Student: The target is a DUF1735 domain-containing protein from Hymenobacter: MNALPKRLLLLLAGLGLLAGCKKDLDTYYTPQNAPGFFNIGILGTTFNTTFATKYGPGKSIPITVAYNQTDNPATVTVFQATKTDSMQVGSYPVSGSFNQTFQTTTQTIPYVVPTTYALNTAVRLDITMTFADGAQRRRRINYTIAN

The starting nanobody, numbered sequentially, is: QVQLVESGGGLVQPGGSLRLSCVASGFTSSSNPFIYYGWFRQAPGKEREGLSRIFYLDGSYTSYSDSVKGRFTISRDNAKNTVYLQMNSLKPEDTAVYYCARYGPNDDDEPEYAYWGQGTQVTVSS

Co-folded model of the target and the binder:
């Protein structure tokens, strides 16, 4: 209960039937030994002086993805969306190798912040793993374009 | 319940040092490789500012704001579920409430939620 955002708790309290719907960071991410494991992270980036994530136009932002080879992962795709458009900006066959720190397969996906939008544009990235059987798992990154 | 508790604040003279601790409790047994801890502060009448963050899994990928780089050091002890902020060469401008946060690779409204501690007061005054 205490770990969930107030807006989510208010919605659940208002419905009265969702007492078991608690979310926190540890329950969101797929456990490493679970079928369809796929998680992402942006590592080594500089954060600004606020909580909100901001990246400058043209900045290279490597995205680390983690997955288990035993789930037959096939392809990671990157979709980029704003208020006015969306497009696929990358498609990468799985090519990761075992990472001793993560104790799983990792792969670095290149991403470059677009230069074609105004400063203060909100951007959503949808990072999708497609497995050999066609199943999918998606993770999201939100940021604002700012110097 | 998940909880972050900061401690180690207090009154210190300019040039002094303090070490803040952030103890996390109530985590489930699930393993999550993509966790950051960050230190933030807020002085009266100012916006909250980010100071430093550390990647929880192995202590790599540290970042510092320019205002504290070279003076503050973030570190972690995962066996104790604790993150530290070593603050050296303290200045009156460092006077603020200091907050610990635990968060994932992004902070959107749905799949991931940041957790905040209650804060600890640091006062740098002669």
């Amino acid at each position: 209960m205490n770990a969930l955002p107030k807006r989510l708790l208010l919605l659940l309290a208002g419905l009265g039937l969702l007492a078991g719907c608690k979310k926190d960071l540890d329950t969101y991410y797929t456990p490493q030994n679970a079928p369809g494991f796929f998680n992402i992270g942006i590592l080594g980036t500089t954060f600004n002086t606020t909580f909100a994530t901001k990246y400058g136009p043209g900045k290279s932002i490597p995205i680390t993805v983690a997955y288990n080879q035993t789930d037959n992962p096939a392809t990671v795709t990157v979709f980029q969306a704003t208020k006015t458009d969306s497009m696929q900006v990358g498609s990468y066959p799985v090519s990761g190798s075992f990472n001793q720190t993560f104790q799983t397969t990792t792969q670095t996906i290149p991403y470059v912040v677009p230069t074609t939008y105004a400063l203060n544009t909100a951007v959503r990235l949808d990072i999708t793993m497609t497995f050999a059987d066609g199943a999918q798992r998606r993770r999201r990154i939100n940021y604002t374009i700012a110097n | 319940q998940v909880q972050l508790v900061e401690s180690g604040g207090g009154l210190v003279q300019p040039g002094g040092s303090l070490r803040l601790s952030c103890v996390a409790s109530g985590f489930t047994s699930s393993s999550n490789p993509f966790i950051y801890y960050g230190w933030f502060r807020q002085a009266p009448g100012k916006e909250r500012e980010g100071l430093s963050r550390i990647f929880y899994l192995d202590g790599s990928y540290t970042s510092y704001s320019d205002s504290v780089k070279g003076r503050f050091t973030i570190s972690r002890d995962n066996a104790k579920n604790t993150v530290y902020l070593q603050m050296n060469s303290l200045k009156p401008e460092d006077t603020a409430v200091y907050y610990c946060a635990r968060y994932g690779p992004n902070d959107d409204d749905e799949p991931e939620y940041a957790y905040w501690g209650q804060g600890t007061q640091v006062t740098v005054s002669s």

Tutor: Every structure and binding effect here is a computational judgment from a predicted interface, not a measurement.

Student: What does mutating the binder's S to I at position 31, Y to V at 36, P to L at 111 and E to M at 112 do to affinity?

Tutor: It sharply lowers predicted affinity. Binder Y36 originally hydrogen-bonds to the backbone of target I42, which valine's side chain cannot do. The other positions offer little contact, making Y36 the suspect, but the mutations aren't separated and no reliable pose emerges.

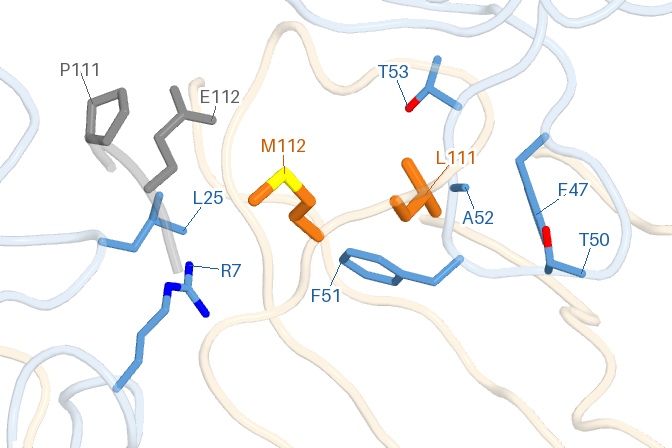
P to L at 111 and E to M at 112, overlaid on the earlier pose near target F47 and F51, with old side chains gray, new ones orange and target residues blue. In every panel, a dashed line is a polar contact in that particular model; the text follows the consensus of the predictions, so the two can differ.

Student: Where does S to W at position 31, F to M at 34 and D to H at 108 stand against the template, our best design so far?

Tutor: Behind it in predicted binding, with no dependable placement. Binder F34 normally nestles among target Y29, N39, I40, G41, L43, T64, A66 and F102, where methionine may fit less well. Binder D108's hydrogen bond to target N142 is also at risk.

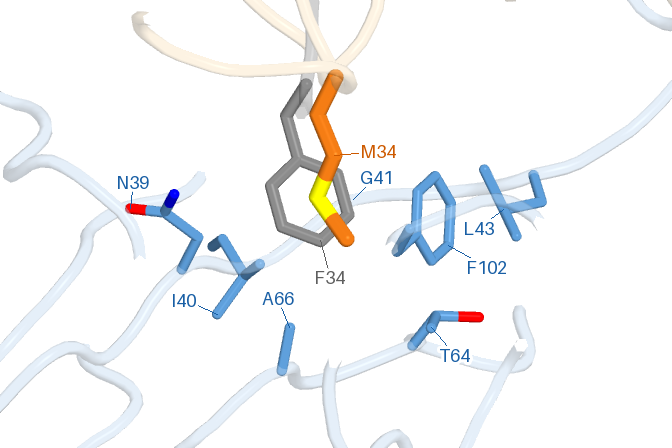
F to M at 34, among target I40, L43 and F102.

Student: What follows from Y to F at position 103?

Tutor: Nothing, or nearly so, in the prediction. Either ring rests against target F51, suggesting the hydroxyl is dispensable. Binder P33 also picks up target F37, but the template stays.

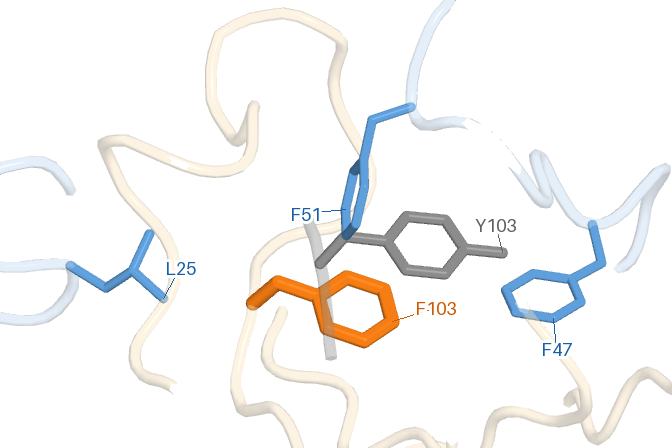
Y to F at 103, near target F47 and F51.

Student: What does N to G at position 106 do to affinity?

Tutor: It lowers expected affinity, leaving the pose uncertain. Glycine removes the side chain lying against target I141 and may loosen the binder's CDR3 loop.

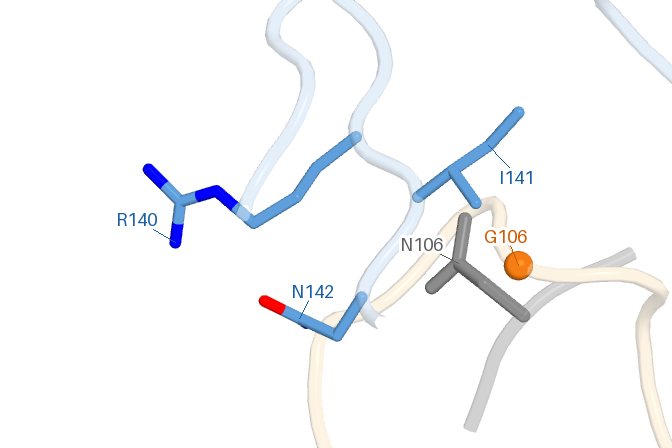
N to G at 106, near target I141.

Student: Where does S to N at position 30, F to H at 34, F to I at 55 and R to N at 102 stand?

Tutor: Far behind, as modelled, and without a trustworthy pose. Asparagine cannot keep binder R102's salt bridge to target D26, while both phenylalanines touching target L43 and F102 are replaced. Any of these could matter.

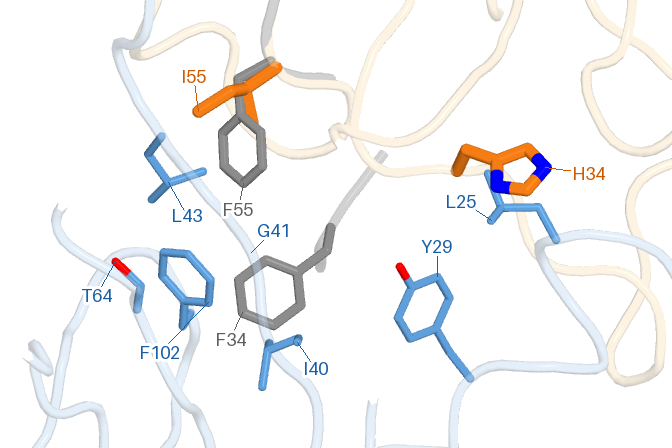
F to H at 34 and F to I at 55, overlaid on the earlier pose near target L43 and F102.

Student: What follows from F to M at position 34, R to L at 53, F to I at 55 and Y to F at 113?

Tutor: A large predicted decline, with no settled arrangement. The same rings go, and leucine cannot reproduce binder R53's hydrogen bonds to target T45. Binder Y113, against target K23, changes too, so the cause is unresolved.

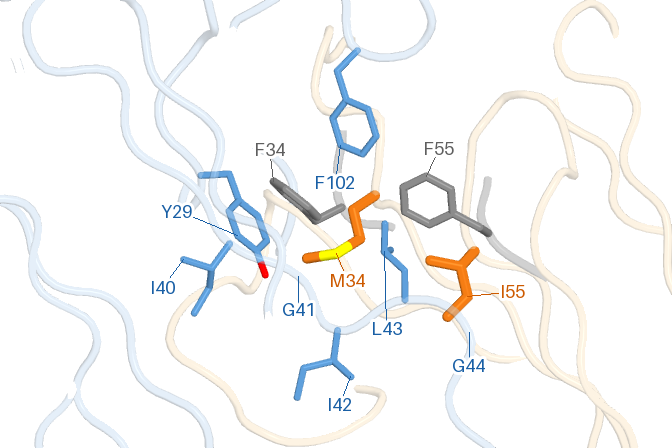
F to M at 34 and F to I at 55, overlaid on the earlier pose near target I40, L43 and F102.

Student: What does D to L at position 107 do to affinity?

Tutor: It lowers computed affinity. Binder D107 only grazes target F51, A52, T53 and N142, and the variant's placement is unclear, so contacts don't explain this.

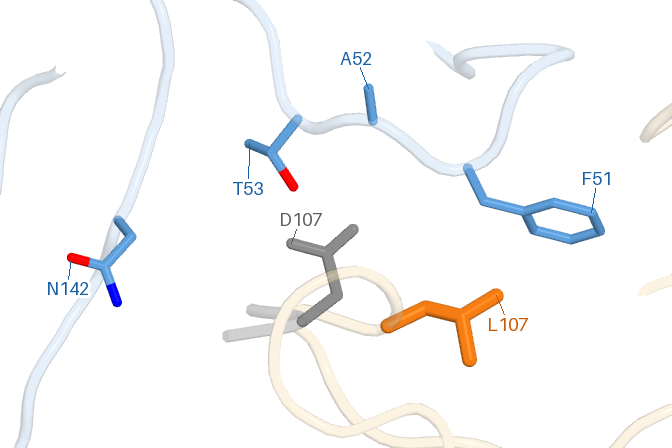
D to L at 107, near target F51 and N142.

Student: Where does L to D at position 57 stand?

Tutor: Behind the template, by prediction. Binder L57 leans on target T101 and F102. A carboxylate probably suits that aromatic neighbor poorly, though no firm pose shows it.

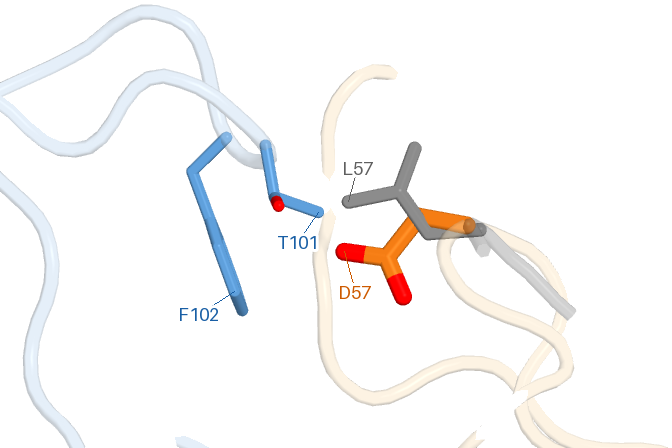
L to D at 57, overlaid on the earlier pose near target T101 and F102.

Student: What is the consequence of R to T at position 102, G to Q at 104 and P to E at 111?

Tutor: A steep modelled decline, with no convincing pose. Threonine cannot form the salt bridge to target D26, and glutamine might crowd target L25 and Y29, which glycine just brushes. Neither effect is isolated.

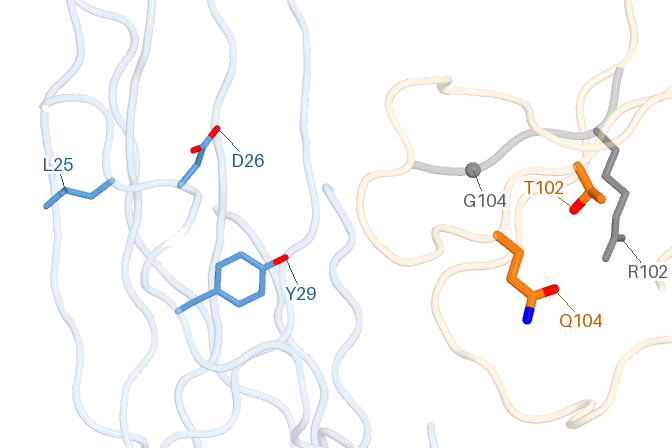
R to T at 102 and G to Q at 104, near target L25, D26 and Y29.

Student: What do L to G at position 57, D to S at 58 and P to I at 111 do to affinity?

Tutor: They lower predicted affinity and leave the placement in doubt. Binder L57 and D58 together cover target T101 and F102, and smaller residues plausibly surrender that packing.

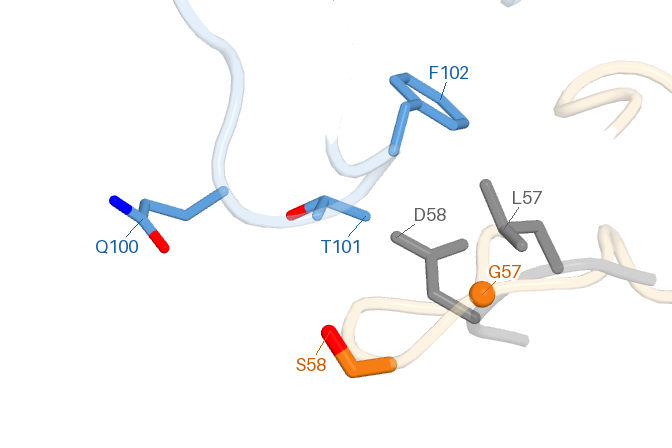
L to G at 57 and D to S at 58, near target T101 and F102.

Student: Where does N to K at position 32 stand?

Tutor: Behind in computed binding, with an unresolved pose. Binder N32 sits against target Y29, where a longer, charged lysine may not fit.

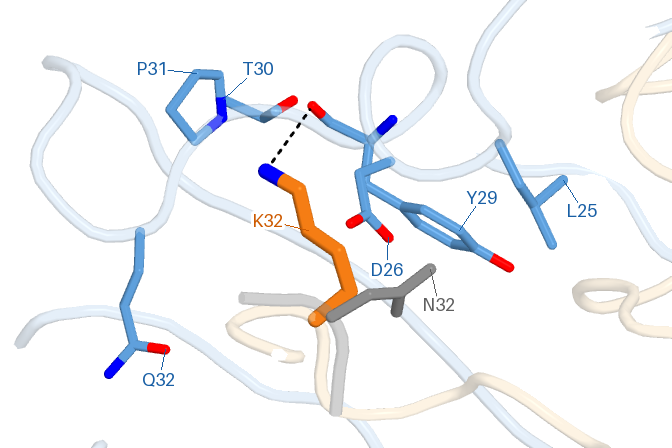
N to K at 32, near target Y29.

Student: What follows from N to Y at position 32, F to L at 34 and Y to Q at 113?

Tutor: A predicted decline, without a clear pose. The original residues meet target Y29, the patch around I40, and K23, respectively. Leucine stays hydrophobic but may not replace a flat ring, although its companions could equally be responsible.

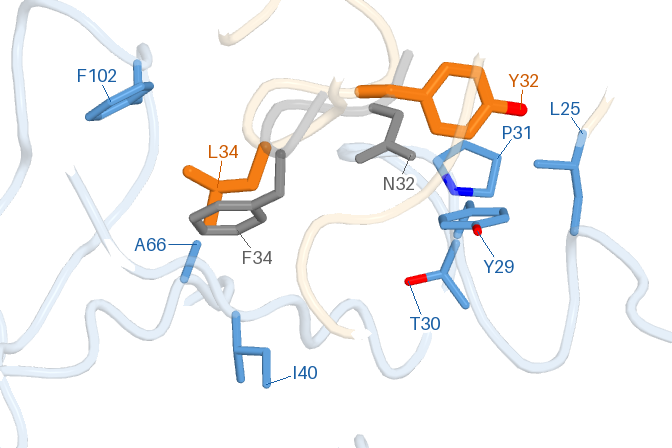
N to Y at 32 and F to L at 34, near target Y29 and I40.

Student: What does S to D at position 30 do to affinity?

Tutor: It lowers expected affinity. Binder S30 skims target D26, so aspartate may bring like charges together, though the resulting geometry is uncertain.

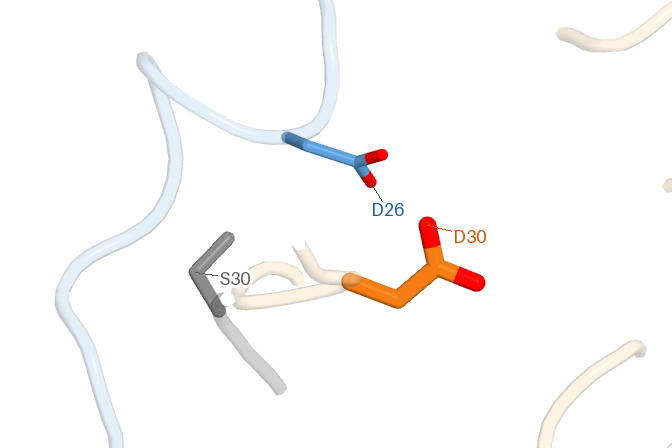
S to D at 30, overlaid on the earlier pose near target D26.

Student: Where does S to G at position 31 stand?

Tutor: About level in the prediction, so the template stays. Serine only brushes target T30, P31 and Q32, leaving little to lose. Elsewhere, binder Y113 gains target Y28, while binder D108 loses its hydrogen bond to target N142.

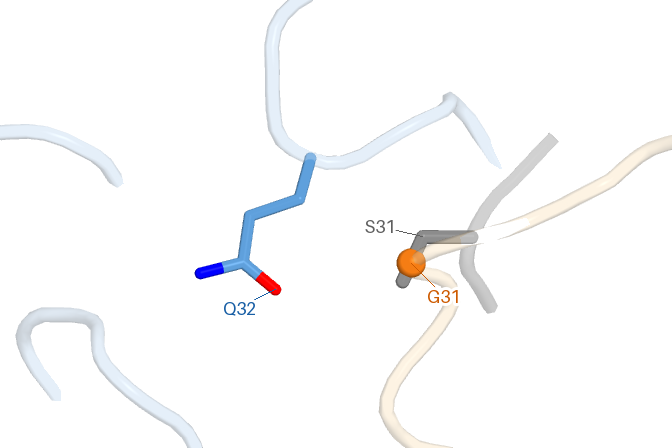
S to G at 31, near target Q32.

Student: What is the consequence of F to G at position 34?

Tutor: A large computed decline, with no credible pose. This mutation isolates binder F34, whose ring spans target strand residues N39 to G41, T64 and A66. It appears to be an anchor, though glycine's flexibility may also hurt.

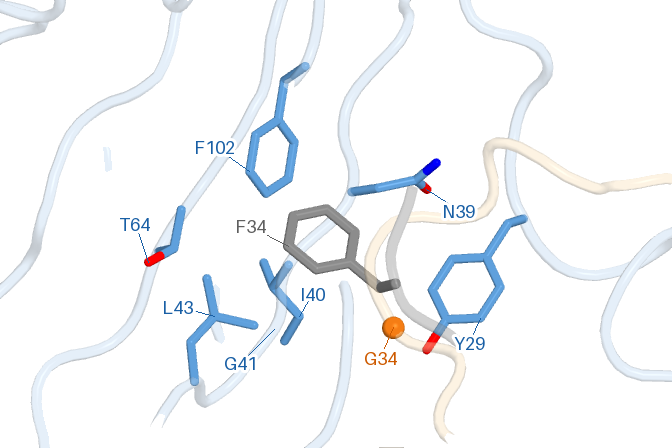
F to G at 34, overlaid on the earlier pose near target N39, G41 and T64.

Student: What does F to L at position 55 do to affinity?

Tutor: It raises predicted affinity, and this becomes the template. Leucine keeps the hydrophobic contact with target L43 and F102. Binder S31 gains a backbone hydrogen bond to target N39, and binder N32 and P33 meet target N39 and F37, respectively, although binder L57 leaves target T101. Perhaps the smaller side chain lets CDR1 settle closer.

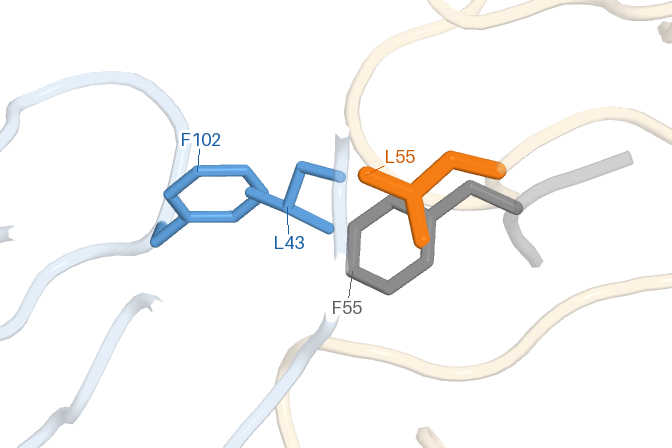
F to L at 55, near target L43 and F102.

Student: Where does Y to F at position 103, P to D at 105 and Y to F at 113 stand against that template?

Tutor: Ahead, as modelled, so all are carried forward. Where proline only grazes target G41 and I42, binder D105 packs against them and hydrogen-bonds to I42's backbone. The pose shifts: binder R53 trades a backbone bond at target T46 for one at I42, binder D107 pairs backbones with target R140, and binder N32 leaves target Y29.

Neither new phenylalanine holds a steady contact here, whereas the tyrosines touch target F51, D24 and L25. That suggests D105 matters, since a carboxylate suits an exposed backbone amide, but it isn't tested alone.

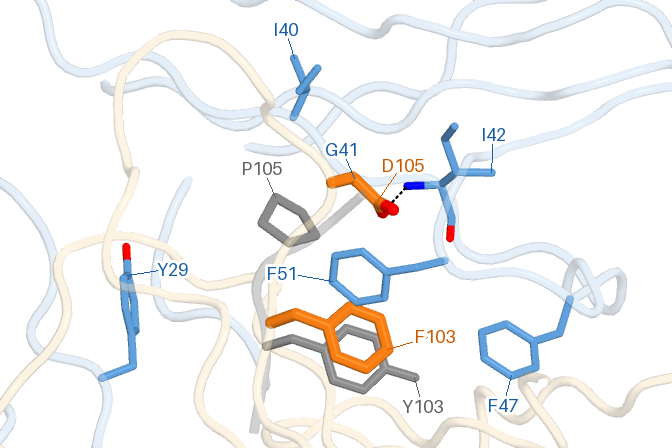
P to D at 105 and Y to F at 103, near target G41, I42 and F47.

Student: What follows from G to T at position 26, S to N at 31, G to P at 59 and N to G at 106?

Tutor: A predicted improvement, giving a new template. Binder N31 keeps the bond to target N39, adds hydrogen bonds to the backbones of target D26 and Y29, and lies along Y29, T30 and P31. Its longer polar side chain plausibly suits this loop, though credit can't be assigned.

Binder T26 and P59 make no lasting contact. Binder P33 gains target N39, and binder D58 loses target F102. Glycine at 106 gives up packing against target R139 and a bond to R140's backbone. Unfavorable alone earlier, it may be offset here or tolerated in the shifted pose.

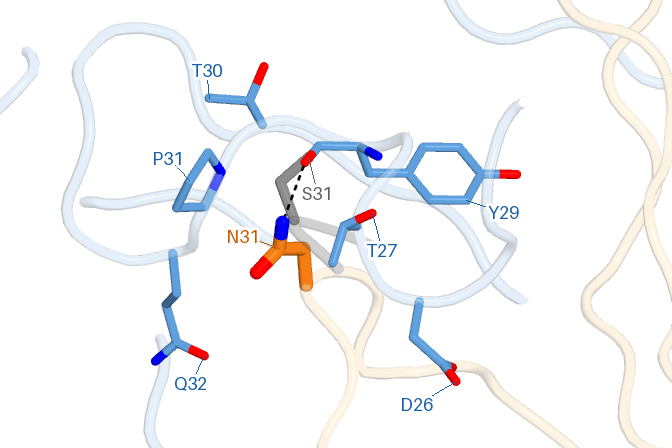
S to N at 31, near target D26, Y29, T30 and P31.

Student: Which design is best overall?

Tutor: This template, predicted to bind far better than the start, with a confidently modelled interface: QVQLVESGGGLVQPGGSLRLSCVASTFTSSNNPFIYYGWFRQAPGKEREGLSRILYLDPSYTSYSDSVKGRFTISRDNAKNTVYLQMNSLKPEDTAVYYCARFGDGDDDEPEFAYWGQGTQVTVSS

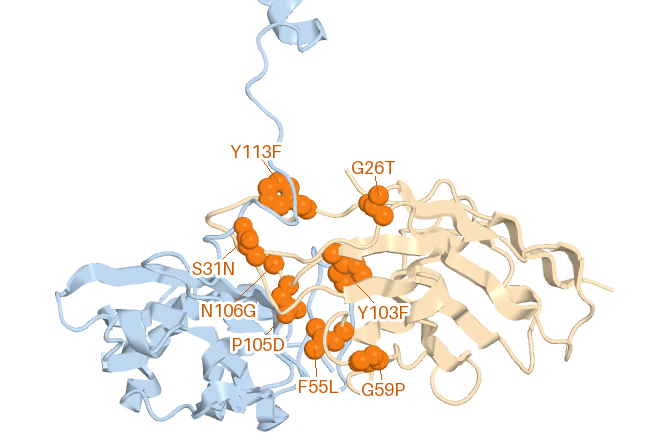
The final complex, with the target pale blue, the binder pale orange and mutated side chains as orange spheres.

Student: What does this target want from a binder?

Tutor: The predictions favor an aromatic F34 against the target's strands, with hydrophobic P33, L55 and L57 around target F102. They favor hydrogen-bonding side chains facing exposed backbone: binder N31 at target Y29, and binder Y36, R53 and D105 at target I42. Target D26 pairs with positive R102 and small, neutral S30 on the binder. In the final model, binder F103 also meets target F47, and binder F113 meets target K23, L25 and Y28.

Single mutations on the starting design argue against stripping the ring at binder position 34, acids at 30 or 57, lysine at 32 and leucine at 107. Preferences drawn from grouped mutations or contacts alone are less certain.